User: The target is a DUF6888 domain-containing protein from Cyanophyceae, possibly just one domain of it: MSSPIYPTPAQEARCVLLCMNLTRMYVPIYLVRLDERNRNIILLAGEEIEICISEDGEWGYIESTTSPTRG

The starting nanobody is: QVQLQESGGGLVQAGGSLRLSCAASGTRLALYTSGWYRQAPGKEREFVATIDLLGGTNYADSVKGRFTISRDNAKNTVYLQMNSLKPEDTAVYYCAVLRGGSWGDRPEPLYWGQGTQVTVSS

Here is the predicted structure of the unmutated complex.
Amino acid sequence: MSSPIYPTPAQEARCVLLCMNLTRMYVPIYLVRLDERNRNIILLAGEEIEICISEDGEWGYIESTTSPTRG
Amino acid sequence: QVQLQESGGGLVQAGGSLRLSCAASGTRLALYTSGWYRQAPGKEREFVATIDLLGGTNYADSVKGRFTISRDNAKNTVYLQMNSLKPEDTAVYYCAVLRGGSWGDRPEPLYWGQGTQVTVSS
Repeated sequence: MSSPIYPTPAQEARCVLLCMNLTRMYVPIYLVRLDERNRNIILLAGEEIEICISEDGEWGYIESTTSPTRG
Repeated sequence: QVQLQESGGGLVQAGGSLRLSCAASGTRLALYTSGWYRQAPGKEREFVATIDLLGGTNYADSVKGRFTISRDNAKNTVYLQMNSLKPEDTAVYYCAVLRGGSWGDRPEPLYWGQGTQVTVSS
């Protein structure tokens, strides 16, 4: 079995900033999860916001109509 | 339901400045990436500038240092300050909303404005 995978410091910092900005705009956060397959953080917020934070702390939206598994 | 309304275009002499505005309704710009694209006659629409959810900005190389994008969340409006204008900047400028982040990709915009003409005379 492999060792547990944790977010990188860049991912942690980015995730906090995104969550703070979303909640300041009164958008609820529903999920923050590390996908251990690819070490991406998945952030689900509001009705249609799906954000991926990659290992280097860069981030982008996941297209909800095309595929939530593509990233 | 989502409407993007550009304003501020016009005729200006080379070296001059213009400020474009894009007021949005039906969505909150602060939740997405918004930006500006432009299309000159006979050319394809090209990226100019974007501002993302965190306020991060990106610019086309041809406008860096001359153009500044900003957003006023209370007015649900995105702006493009264009300084040191050149004849090559002549185009119809379009406001756009897209789901882009900091990866440097620019997915197809969800919404487009109607466009505003900017003409820079030499």

How does it sit?

Expert: All structures and binding effects here come from computation, not experiment. Numbering is sequential along each chain, not an antibody scheme. The nanobody's CDR1 lies against target M25, V27, I49 and Y61, while CDR2 covers helix residues L17, L18, N21 and L22 and nearby W59. CDR3 follows the target strand from E58 to Y61, with binder W103 packing on C52, E58, W59 and G60 and hydrogen-bonding to S54 and the E58 backbone.

User: Binder Y32 hydrogen-bonds to target E48, and binder L53 rests on target L22. What does Y32->M/L53->H do?

Expert: The variant ranks far worse, with no reliable pose. Methionine lacks the hydroxyl, and histidine brings polarity to a greasy spot, so either could be responsible.

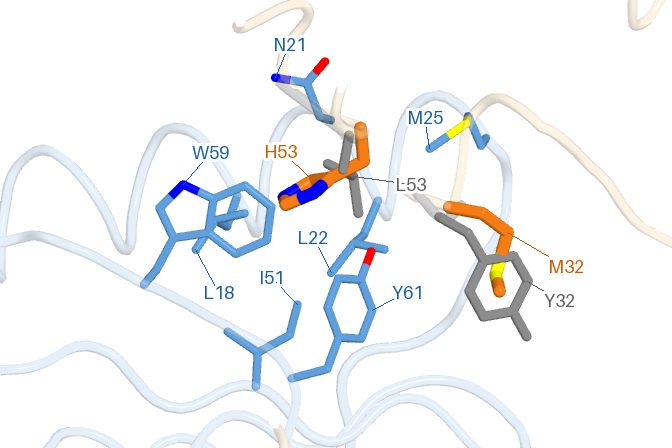
Y32->M/L53->H near target L22, M25 and Y61, with old side chains gray, new ones orange and target residues blue. Throughout, dashed lines are the polar contacts of just the one model drawn; the text goes by what most predictions agree on, which may be fewer bonds.

User: What about L98->T, at a CDR3 position with no consistent target contact?

Expert: Predicted affinity increases, making this the incumbent. T98 makes no consistent contact either, so any benefit is probably indirect, perhaps through the shape of the loop.

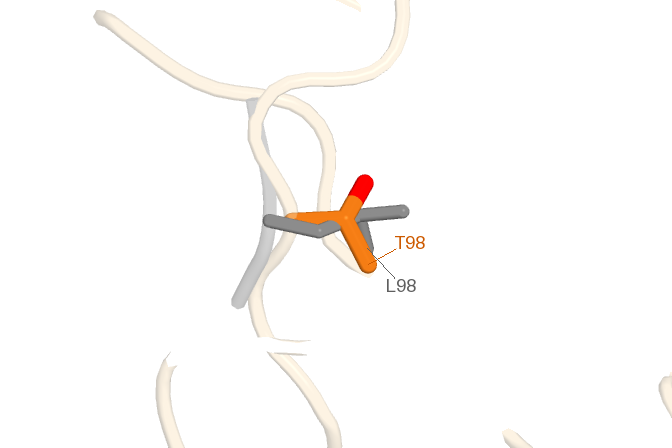
L98->T, with no target residue close enough to draw.

User: Next is Y32->N/S102->E. Y32 touches target E48 and Y61, while S102 hydrogen-bonds to target E58 and the W59 backbone and packs against W59.

Expert: Computed binding goes down sharply. N32 only grazes Y61, E102 has no lasting contact, and binder R99 and W103 lose their bonds to target E48 and S54. Repulsion between E102 and target E58 may contribute, though neither mutation is isolated.

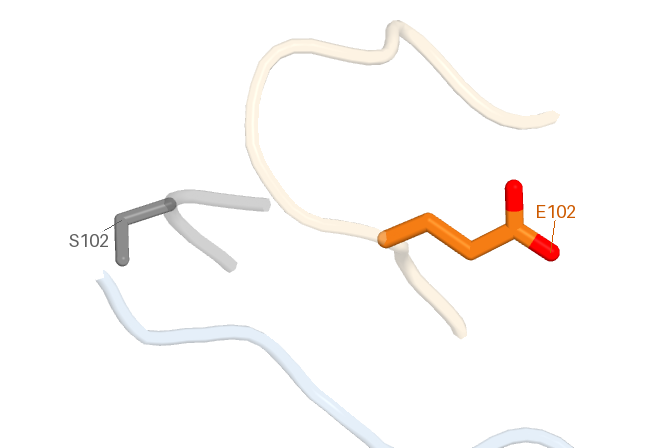
S102->E, with no target residue in drawing range.

User: How does L53->F/R99->S fare? L53 contacts target L22, and R99 forms a salt bridge with target E48 and lies against Y61.

Expert: It ranks much worse and yields no trustworthy pose. Serine cannot form the salt bridge, and phenylalanine may fit the helix poorly.

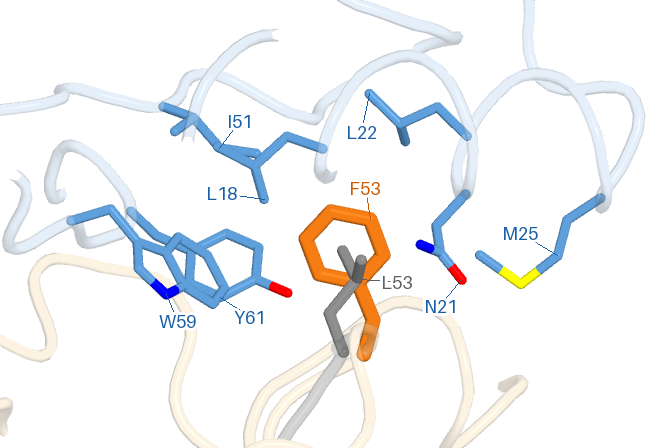
L53->F beside target L18, N21 and L22.

User: And R99->Y/G101->A? R99 has those same contacts, and G101 brushes target W59 and G60.

Expert: Predicted affinity decreases greatly. Y99 and binder L110 now meet target P68, A101 skims G60, Y61 and E63, and binder S102 loses its hydrogen bonds. CDR3 seems to have slipped along the strand.

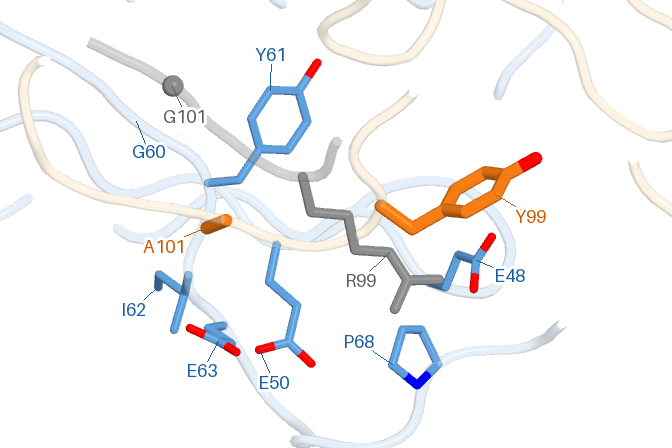
R99->Y/G101->A near target E48, Y61, E63 and P68.

User: In CDR2, L53 sits on target L22, and L54 on L17, L18, N21 and W59. What happens with L53->S/L54->F?

Expert: The variant ranks far worse, and its placement is uncertain. Shrinking one leucine while enlarging the other plausibly spoils their fit to the helix.

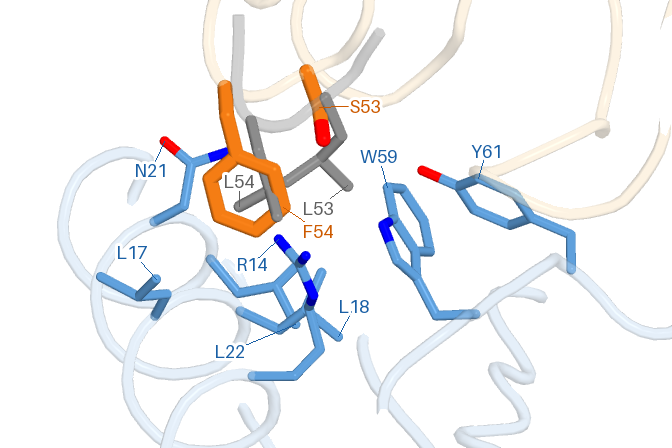
L53->S/L54->F facing target L17, L18, L22 and W59.

User: Binder L31 packs against target M25, V27 and I49, and its backbone hydrogen-bonds to Y61. What does L31->Y give?

Expert: Computed binding goes down a long way. Y31 keeps those contacts, but binder R28 loses its hydrogen bond to the M25 backbone, and S102 its packing against W59. The larger ring may nudge the binder out of position.

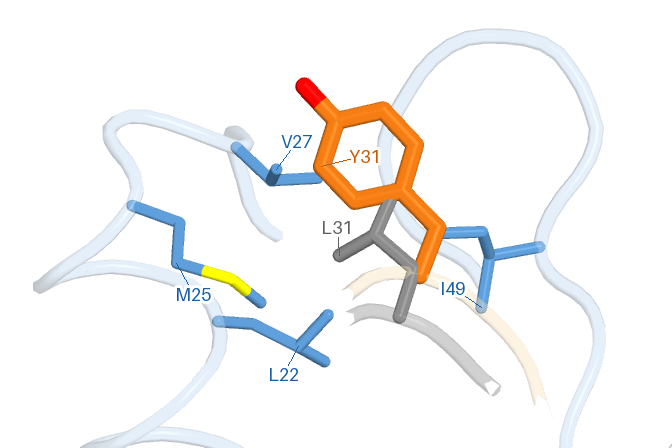
L31->Y among target L22, M25, V27 and I49.

User: Consider G56->T/G100->A. G56 has no regular target contact, and G100 lightly touches target W59 and Y61.

Expert: This ranks better and becomes the incumbent, keeping T98. Both positions touch the target much as before, while L31 loses its packing on V27 and S102 on W59, so contacts don't explain the gain. Replacing flexible glycines may steady the loops, but neither mutation can be credited alone.

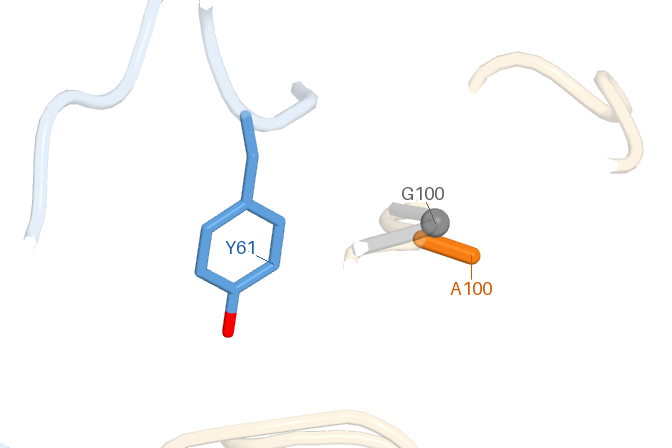
G100->A next to target Y61.

User: L53 now lies against target N21 and L22. What about L53->Y?

Expert: Predicted affinity decreases steeply, and no dependable pose emerges. This mutation stands alone, suggesting that a large ring suits the spot poorly, as histidine and phenylalanine also may.

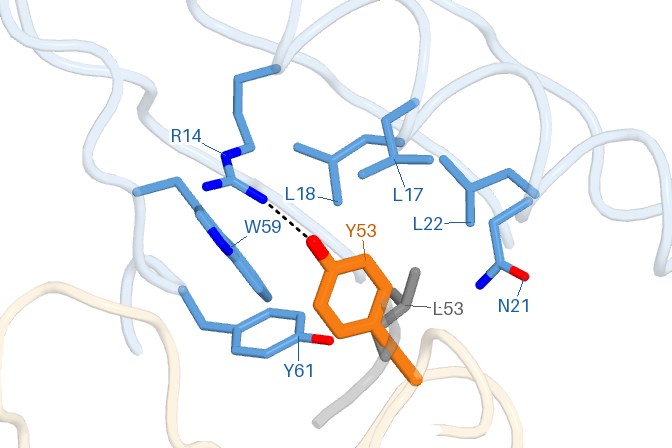
L53->Y near target L18, N21 and L22.

User: What does L53->P/L54->F do, given L53 on target N21 and L22, and L54 on L17, L18, N21 and W59?

Expert: It ranks far worse. P53 contacts W59 instead of the helix, F54 keeps leucine's partners except N21, and binder D52 leaves W59. Proline's rigid backbone, the bulkier ring, or both may reshape CDR2.

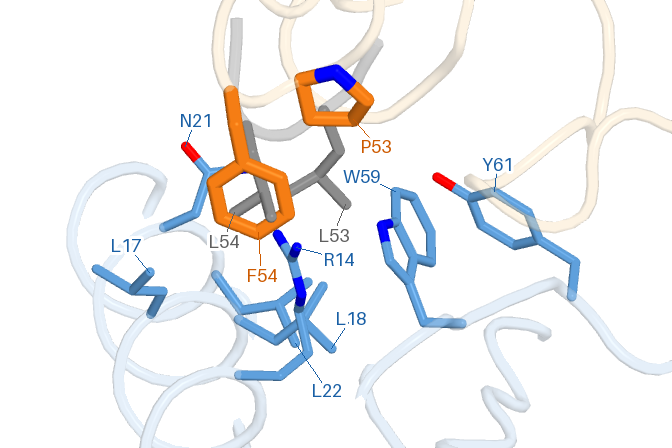
L53->P/L54->F against target L17, L18, N21 and W59.

User: Binder D52 rests against target W59. How does D52->M compare?

Expert: Computed binding goes down. M52 still meets W59, but binder L53 loses target L22. Aspartate may help hold CDR2 in shape, which a hydrophobic replacement would not reproduce.

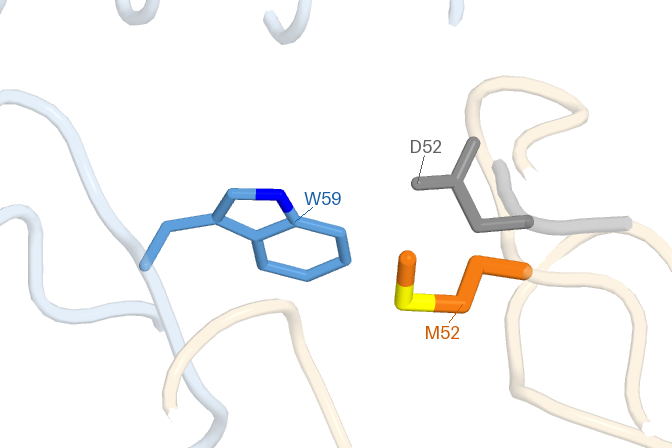
D52->M beside target W59.

User: And S102->G, where the serine hydrogen-bonds to target E58 and the W59 backbone?

Expert: The variant ranks worse. G102 makes no stable contact, W103 loses its bonds to S54 and the E58 backbone, and R99 leaves Y61, although CDR1 gains packing on V27 and I49. Serine's small polar side chain probably aligns the loop with the strand.

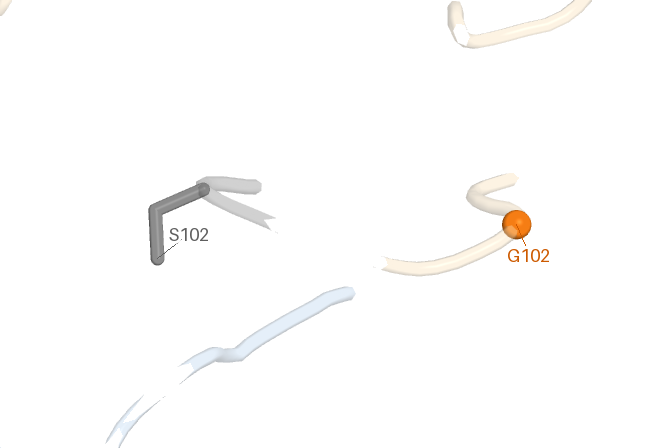
S102->G, with no target residue near enough to show.

User: Binder A100 just brushes target W59 and Y61. What follows from A100->P?

Expert: Predicted affinity decreases. P100 grazes Y61, I62 and E63, R99 comes off Y61, and S102 loses its E58 bond and backbone pairing with W59. Proline likely imposes a backbone shape that follows the strand less well.

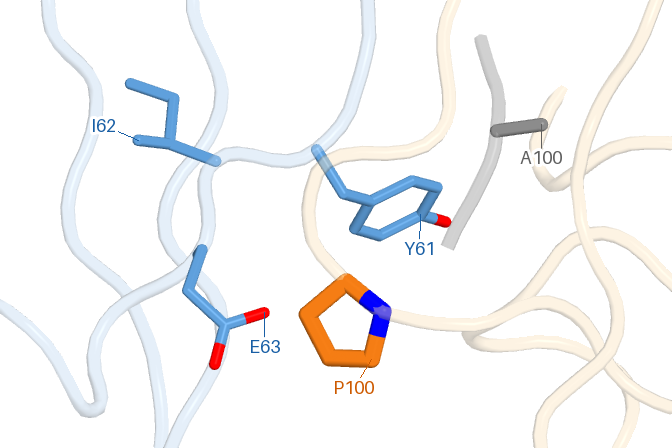
A100->P near target Y61, I62 and E63.

User: What about L31->T/L54->I? L31 contacts target M25, I49 and Y61, and L54 contacts L17, L18, N21 and W59.

Expert: Computed binding goes down substantially. T31 retains I49 and the backbone bond to Y61 but loses M25, while I54 loses W59. Both side chains branch close to the backbone and may lack leucine's reach.

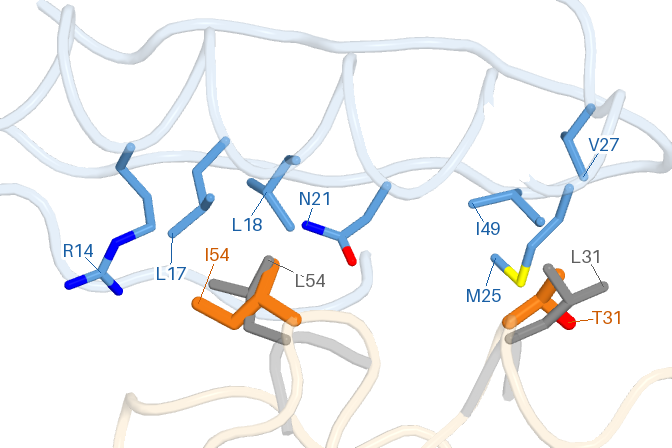
L31->T/L54->I near target L17, L18, M25 and I49.

User: Binder A30 touches target M25, and D52 touches target W59. How does A30->Y/D52->V do?

Expert: It ranks much worse. Y30 packs on N21 and M25 and hydrogen-bonds to N21, and V52 stays on W59. However, L31 loses M25 and L53 trades L22 for W59, so the new bonds apparently fail to offset the disturbed leucine packing.

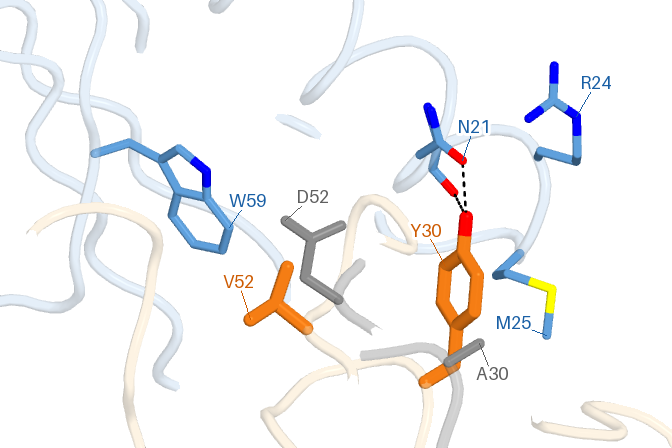
A30->Y/D52->V with target N21, R24, M25 and W59.

User: And L31->K/L54->E, with L31 on target M25, I49 and Y61, and L54 on the helix and W59?

Expert: Predicted affinity decreases heavily, leaving no credible pose. Both mutations put charges against largely hydrophobic surface, where shedding water is probably costly.

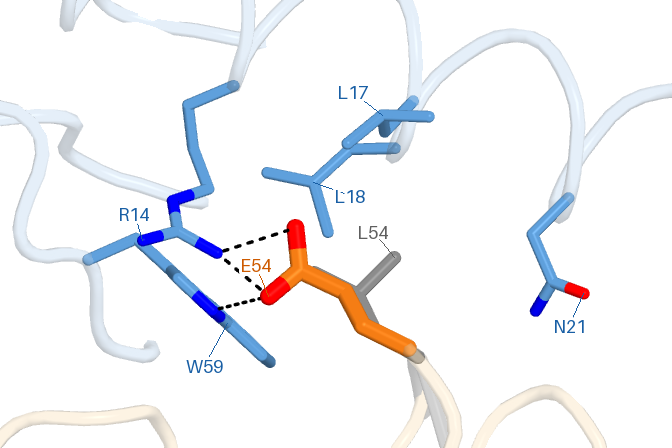
L54->E near target R14, L17, L18 and W59.

User: Binder R28 packs on target M25 and hydrogen-bonds to its backbone, while S102 bonds to target E58 and W59. What does R28->N/S102->R give?

Expert: The variant ranks far worse. N28 loses steady contact, R102 only skims Y61, and W103 loses its bonds to S54 and E58, despite added packing by L31 and L53. Asparagine may be too short, and arginine too long for serine's place.

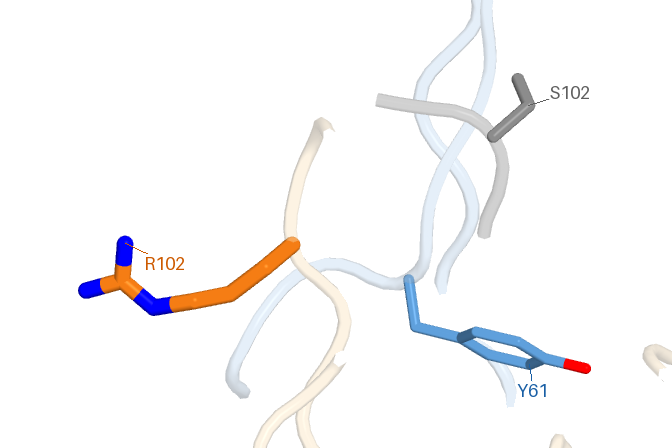
S102->R beside target Y61.

User: What about D52->I, again where aspartate meets target W59?

Expert: Computed binding goes down. I52 keeps W59 and L31 regains V27, but L53 swaps L22 for W59. L53 also leaves L22 in the methionine and valine variants, supporting a loop-shaping role for aspartate.

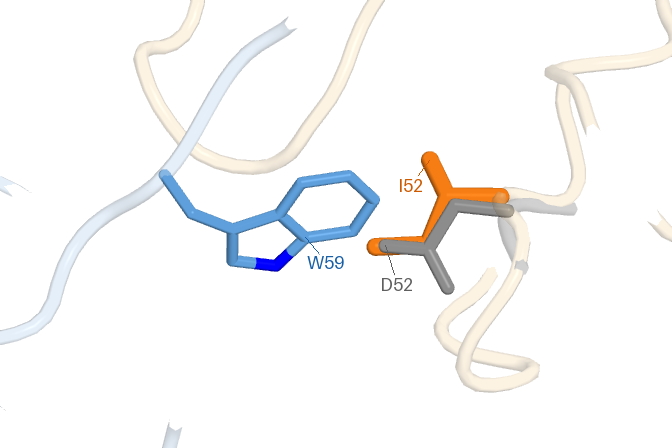
D52->I against target W59.

User: How does S102->Y fare, replacing the serine bonded to target E58 and W59?

Expert: It ranks worse. Y102 hydrogen-bonds to N40 and S54, packs on C52, S54, W59 and G60, and pairs with the Y61 backbone. Meanwhile W103 loses its hold on S54 and E58, so tyrosine seems to take over tryptophan's site rather than add to it.

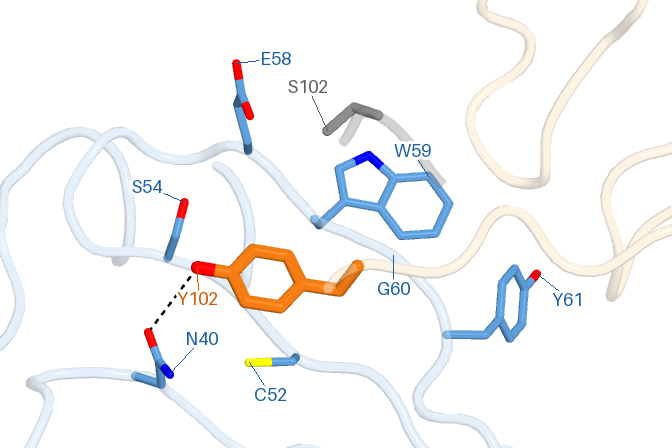
S102->Y among target N40, C52, S54, W59 and Y61.

User: Which design is best overall?

Expert: The incumbent, carrying G56->T/L98->T/G100->A, ranks far better than the start and has a confidently predicted interface.

Its sequence is: QVQLQESGGGLVQAGGSLRLSCAASGTRLALYTSGWYRQAPGKEREFVATIDLLGTTNYADSVKGRFTISRDNAKNTVYLQMNSLKPEDTAVYYCAVTRAGSWGDRPEPLYWGQGTQVTVSS

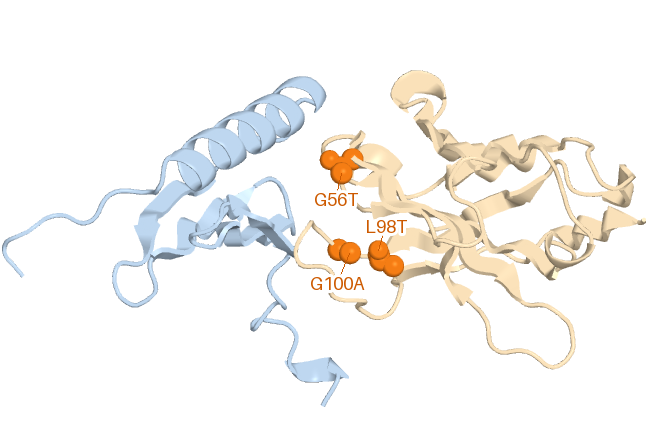
The final complex, target pale blue and binder pale orange, with side chains that differ from the start as orange spheres.

User: What does this target want from a binder?

Expert: The predictions favor leucines at binder positions 31, 53 and 54: L31 on target M25 and I49, L53 on N21 and L22, and L54 on L17, L18, N21 and W59. They also favor small, polar S102 bonding along the E58 and W59 strand, beside W103, which is never mutated and reaches C52 and S54.

Aspartate is preferred over hydrophobic residues at 52. R28 and A30 on target M25, and Y32 and R99 on Y61, look worth keeping, though they are only changed in pairs with other mutations. The starting bonds to target E48 are absent from the best design and appear dispensable.

The predictions argue against rings or charges replacing the leucines, proline at 100, and removing or enlarging the side chain at 102. The computed gains come from modest changes at positions with little or no target contact, while new contacts that displace existing ones do not pay off.